Q: The target is a winged helix DNA-binding domain-containing protein from an unclassified Sphingomonas.

Target sequence: MQLARMAEGLQYGPSLTTRDIAPPGTAIPSHLLVAAKLLGDLRQKQEAFLGRPGLFSDPGWDILLSILIDEGSGRPSYVKSVTIAAGLPDTTGLEWIRRLELHGLIISKADAADRRRRLLSLSIKGRNGLLGVLRSFVTSARP

Starting binder: SKNEKEYEKLDKKLIANRNLSKEELLDIFKEQEKVIGRPLAEASLDHPENKGLTLEELYEIVDKKIDKKYEKAKEEIKKSQ

Predicted complex (target, then binder):
Amino acid sequence: MQLARMAEGLQYGPSLTTRDIAPPGTAIPSHLLVAAKLLGDLRQKQEAFLGRPGLFSDPGWDILLSILIDEGSGRPSYVKSVTIAAGLPDTTGLEWIRRLELHGLIISKADAADRRRRLLSLSIKGRNGLLGVLRSFVTSARP
Amino acid sequence: SKNEKEYEKLDKKLIANRNLSKEELLDIFKEQEKVIGRPLAEASLDHPENKGLTLEELYEIVDKKIDKKYEKAKEEIKKSQ
Repeated sequence: MQLARMAEGLQYGPSLTTRDIAPPGTAIPSHLLVAAKLLGDLRQKQEAFLGRPGLFSDPGWDILLSILIDEGSGRPSYVKSVTIAAGLPDTTGLEWIRRLELHGLIISKADAADRRRRLLSLSIKGRNGLLGVLRSFVTSARP
Repeated sequence: SKNEKEYEKLDKKLIANRNLSKEELLDIFKEQEKVIGRPLAEASLDHPENKGLTLEELYEIVDKKIDKKYEKAKEEIKKSQ
């Protein structure tokens, strides 16, 4: 899944308006959260076992998915924990986080409890795009 | 959950066999992705794009997409050999 595809989905993807796909700050449907967690685990294994950057590589997707899982699980997302969960070197993770910020898909702010840490959250655009891509995973290649 | 248990069963095959080929790894990942496809299909059944489909039909559509994805991945491995 690519950033351009997510951006297009947000621009023209109103199908995420159901109660099960809620605005930021509300619960993520349990089926989507279960799927997101397992998909995140599968993504990590694909990167670890295949040893081929580029076969399934999608750093932007892995970062967004990590933040979605954290939000659905009631956990804060920090820059460092997100890059670890996405299986990225620190420099690569920071570059992708800034790129996602520039595209308006994530928001960062200082952690009030520890200003050395940056908190990450999905923007409305990012959350709707990610949930739209998850739905498109099911429907986008209809025969 | 049931899906998590099925996923974990496939995971044991991955852990138990440290000498799996890339194609064998892809087969395990393919089956794990099909397990993930079940709750995704369930969450998508009421979307307008799926109007008129049963859940079982949607499962089959998702499984075929996953099969095609992993067929392409296996071909990419063959090209790099």

A: All structures and binding outcomes discussed here are computed predictions, not measurements.

Q: With the starting binder as the parent, what does E42K do?

A: It is predicted to be neutral. Neither glutamate nor lysine at this helix 2 position makes a lasting target contact, which probably explains why the charge reversal matters little. The parent stays.

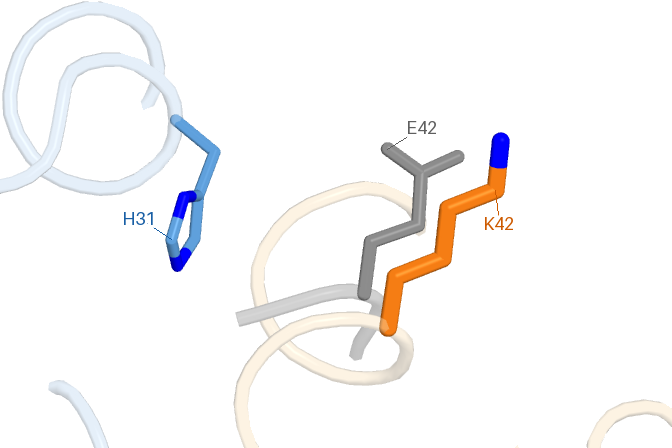
E42K is shown with the old side chain in gray, the new one in orange and target His31 in blue. The close-ups each come from a single predicted structure, whose polar contacts are dashed; the text goes by what most predictions agree on, which may be fewer bonds.

Q: What about Y7F+I36V+H47L?

A: Predicted binding is greatly reduced. In the parent, binder Tyr7 hydrogen-bonds to target Asp41 and the Leu42 backbone, while binder Ile36 rests against target Ala35, Leu38, Leu39 and Leu42. Binder His47 has no stable contact. The mutant cannot be placed reliably, so the cause is unclear.

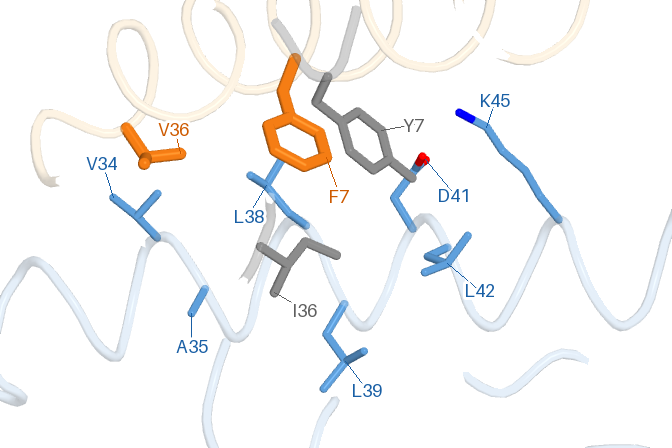
Y7F and I36V are overlaid on the parent's pose beside target Leu38, Asp41 and Leu42.

Q: How does F29Y+E33P+E49L fare?

A: It underperforms badly in silico, with no dependable binding pose. Binder Phe29 normally nestles among target Leu42, Lys45, Gln46, Phe49 and Leu50, where an added hydroxyl may fit poorly. Proline could also distort helix 2, and leucine cannot reproduce a side-chain hydrogen bond from binder Glu49 to target Thr139.

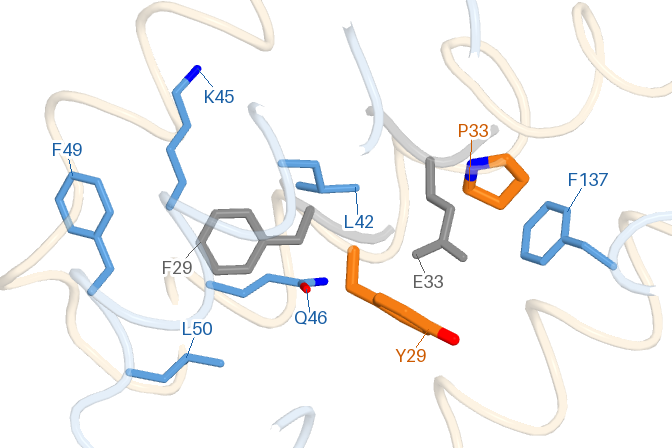
F29Y and E33P are overlaid on the parent's pose near target Leu42, Phe49 and Phe137.

Q: And D11Q+K65I+A73V?

A: This mutant is predicted to be strongly deleterious, and its placement is uncertain. In the parent, binder Asp11 forms a salt bridge with target Lys45, binder Lys65 hydrogen-bonds to the backbone of target Val138 and Thr139, and binder Ala73 touches target Phe56. Losing the polar links is a plausible cause.

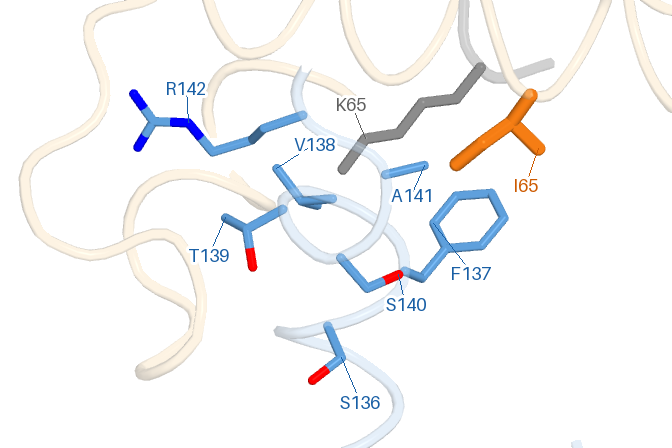
K65I is overlaid on the parent's pose beside target Val138, Thr139 and Ala141.

Q: What happens with E42T?

A: Predicted binding is essentially unchanged. Threonine only grazes target His31. Binder Asn50 and Lys65 gain hydrogen bonds to the target backbone at Val138 and Ser136, respectively, without evident benefit, and the replacement is not kept.

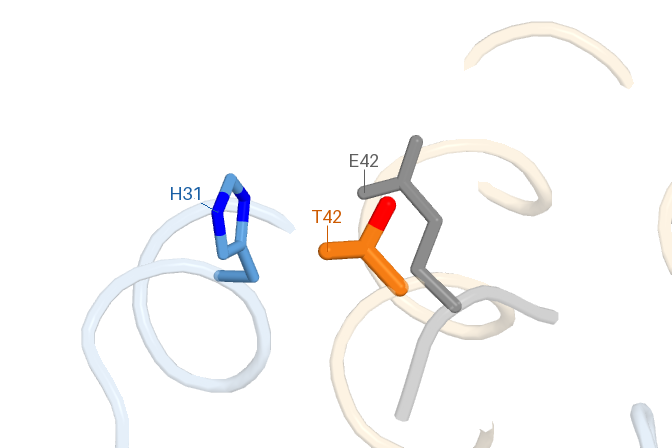
E42T is shown with target His31.

Q: What does L40E do?

A: It is computed to be highly unfavorable, leaving no convincing pose. Binder Leu40, in helix 2, lies against target Ala35 and Phe137. Glutamate would bring a charge into this nonpolar patch, probably giving up its surrounding water with nothing to compensate.

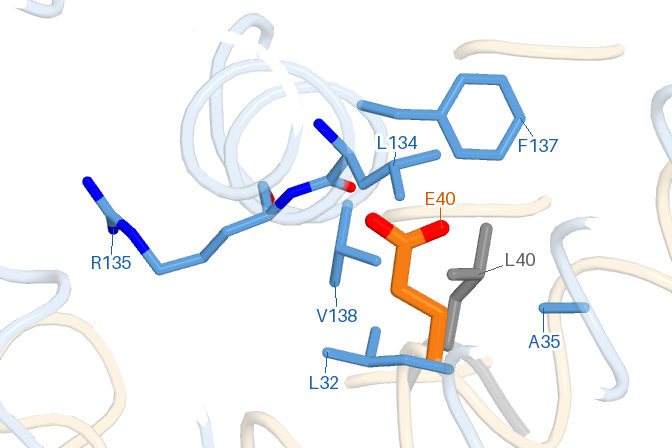
L40E is overlaid on the parent's pose among target Ala35, Leu134 and Phe137.

Q: How about Y7F alone?

A: It is predicted to be harmless, though the parent stays. Phenylalanine loses the hydrogen bonds but still meets target Leu38, Asp41 and Leu42, suggesting that the ring matters more than the hydroxyl at this helix 1 position.

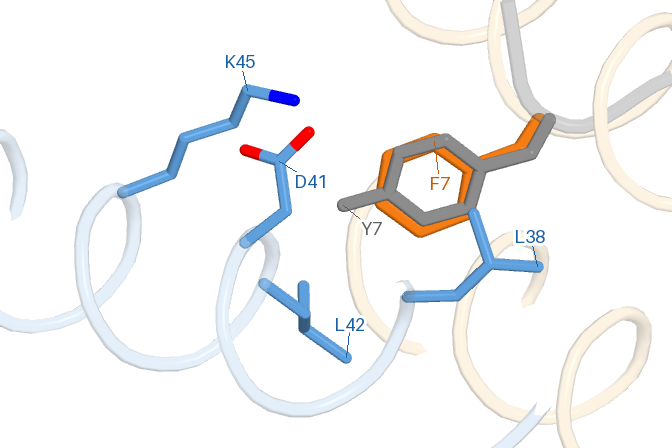
Y7F is shown against target Leu38, Asp41 and Leu42.

Q: And I36V alone?

A: This replacement is predicted to be neutral and is not adopted. The shorter valine keeps target Ala35 and Leu38 but loses Leu39 and Leu42, so the site seems to tolerate a little less hydrophobic bulk.

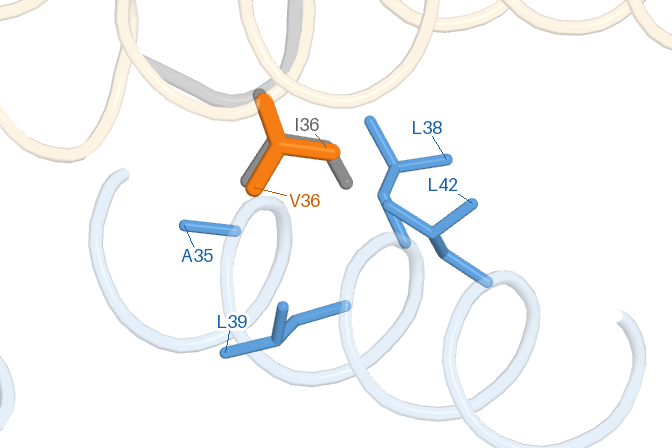
I36V is shown with target Ala35, Leu38, Leu39 and Leu42.

Q: What comes of Y7F+E76Q+S80G?

A: Predicted binding is about the same, so the parent remains. Binder Phe7 again keeps the ring contacts. In helix 3, Gln76 touches target Leu55 as glutamate does, position 80 stays disengaged, and binder Val62 picks up target Phe137.

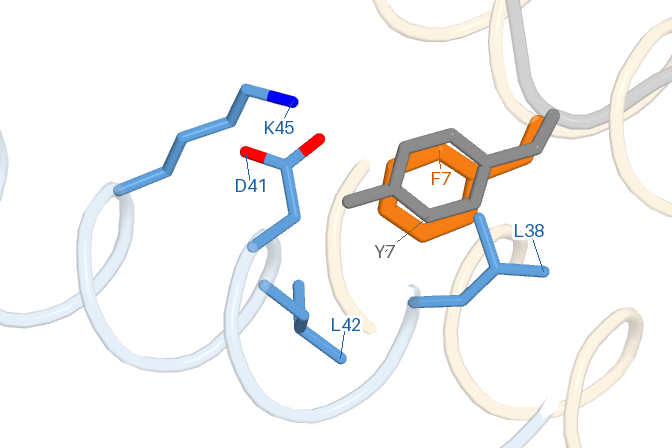
Y7F is shown beside target Leu38, Asp41, Leu42 and Lys45.

Q: How does F29Y+L40M+Y70L compare?

A: It is predicted to be very harmful, and no trustworthy complex emerges. Two hydrophobic sites on helix 2 change together with binder Tyr70, which hydrogen-bonds to target Gln46 and leans on Phe56. Leucine offers neither hydroxyl nor ring, but any of these replacements could be responsible.

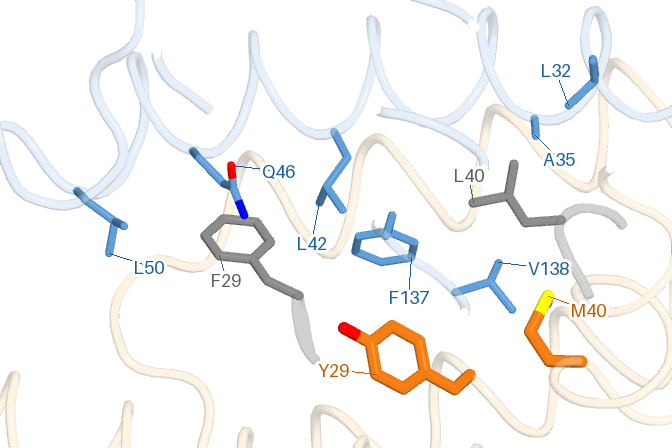
F29Y and L40M are overlaid on the parent's pose near target Ala35, Gln46 and Phe137.

Q: What about Y7F+D11N+H47L?

A: Predicted binding falls sharply, and the pose is unresolved. Asparagine removes the charge that pairs binder Asp11 with target Lys45, which may matter. However, Y7F and H47L also occur together in an earlier deleterious mutant, so D11N cannot be singled out.

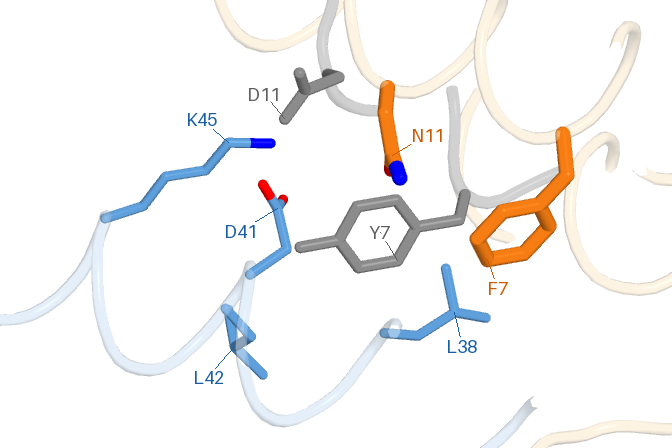
Y7F and D11N are overlaid on the parent's pose beside target Asp41 and Lys45.

Q: And L14F+F29Y+A41K?

A: This mutant underperforms severely in silico and has no reliable placement. Binder Leu14 and Phe29 both touch target Phe49, so enlarging them might crowd it, while binder Ala41 only brushes target Val138. Every mutant containing F29Y fares poorly, although none isolates it.

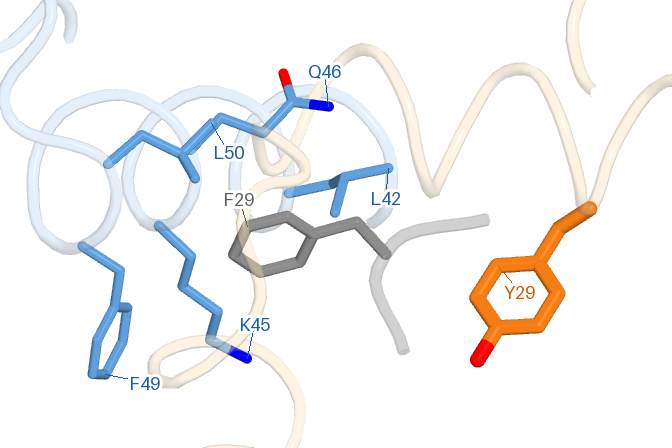
F29Y is overlaid on the parent's pose among target Gln46, Phe49 and Leu50.

Q: What does I36Y+K69D+E76W do?

A: It is computed to be strongly unfavorable, with no clear binding mode. Tyrosine may be too large for the target leucines around binder position 36. The other replacements could disturb the contacts of binder Lys69 with target Phe56 and binder Glu76 with target Leu55.

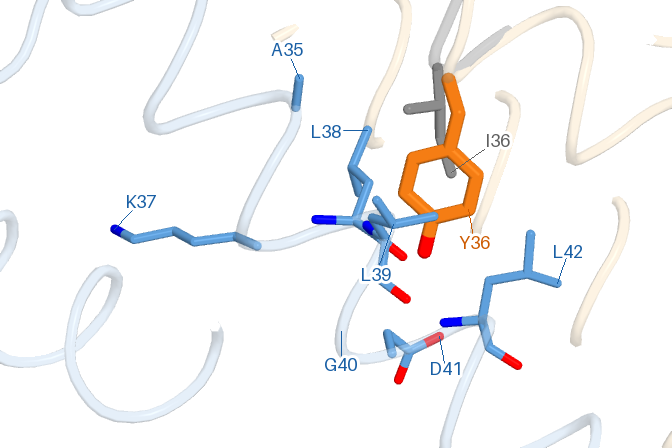
I36Y is overlaid on the parent's pose against target Leu38, Leu39 and Leu42.

Q: How does I36V+P39I+H47L fare?

A: It outperforms the parent in silico and takes its place. Binder Ile39 reaches target Ala35 as well as His31, which proline already touches. In the binder's loop, Leu47 gains a contact with target Arg135, while binder Val36 lets go of target Leu42. Smaller shifts occur around binder Glu4, Tyr7 and Lys65. Since I36V alone is neutral, the benefit probably involves added nonpolar packing at position 39, 47 or both.

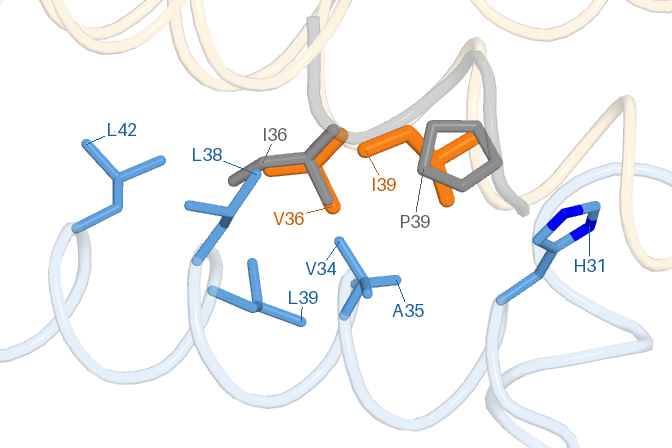
I36V and P39I are shown with target His31, Ala35, Leu38 and Leu39.

Q: What does S44F do on this parent?

A: It is predicted to be beneficial and is carried forward. Binder Ser44, in helix 2, only skims target Arg135 and Val138. Phenylalanine settles against both and also reaches target Ile21, Leu32 and Leu134. The ring apparently fills a largely hydrophobic hollow, outweighing the hydrogen bonds that binder Lys65 loses to target Ser140 and the Phe137 backbone.

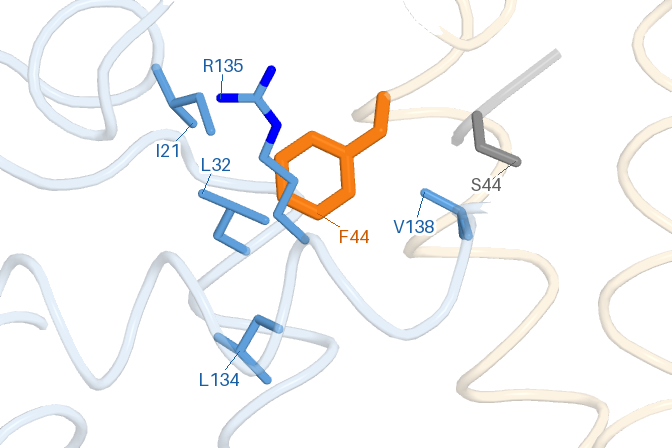
S44F is shown among target Ile21, Leu32, Leu134, Arg135 and Val138.

Q: And E4T?

A: Predicted binding is about unchanged, and the parent stays. Binder Glu4 touches target Val34, which threonine scarcely reaches, so this contact near the start of helix 1 seems to contribute little.

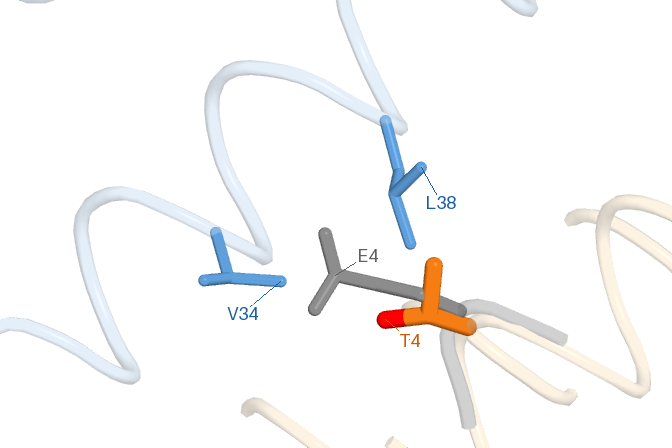
E4T is shown with target Val34 and Leu38.

Q: What about Y7W?

A: It is predicted to be neutral and is not kept. Tryptophan covers target Leu38, Asp41 and Leu42 without tyrosine's hydrogen bonds. As with phenylalanine, aromatic packing appears sufficient.

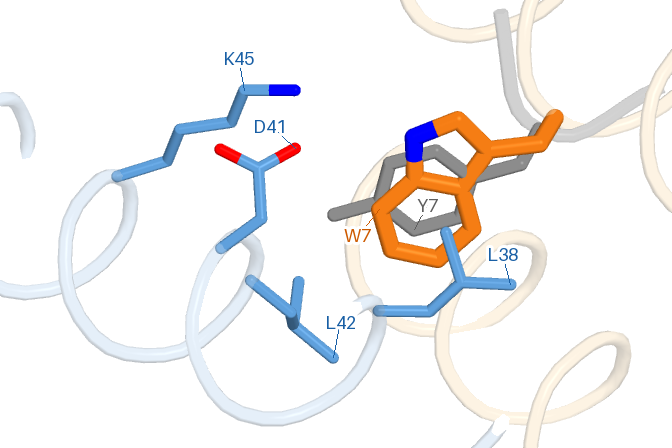
Y7W is shown against target Leu38, Asp41 and Leu42.

Q: Which design is best overall?

A: The one carrying I36V+P39I+S44F+H47L, whose predicted binding is greatly improved over the start and whose interface is modelled with confidence.

Final binder: SKNEKEYEKLDKKLIANRNLSKEELLDIFKEQEKVVGRILAEAFLDLPENKGLTLEELYEIVDKKIDKKYEKAKEEIKKSQ

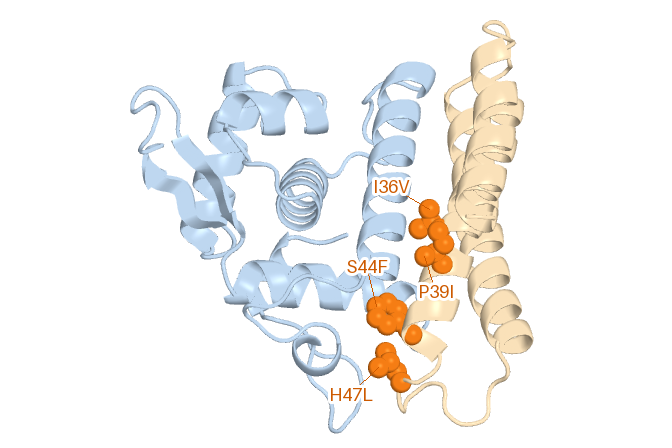
The whole complex shows the target in pale blue, the binder in pale orange and the side chains changed from the start as orange spheres.

Q: What does this target want from a binder?

A: The predictions favor a hydrophobic face on binder helix 2: Phe29 against target Leu42, Phe49 and Leu50, valine or isoleucine at 36, and Leu40 against target Ala35 and Phe137. The clearest single gain is phenylalanine at 44, reaching toward target Ile21, Leu32 and Leu134. Binder Ile39 and Leu47 extend this surface, though their benefit appears only in combination.

Around that core, binder position 7 accepts tyrosine, phenylalanine or tryptophan, and positions 4 and 42 tolerate the polar replacements tried. Less directly, the predictions favor keeping binder Asp11 opposite target Lys45, along with the hydrogen bonds of binder Lys65 and Tyr70.

They argue most clearly against a negative charge at binder position 40. Tyrosine at 29 or 36, proline at 33 and the pairing Y7F+H47L also look risky, but only on the evidence of mutants with further replacements.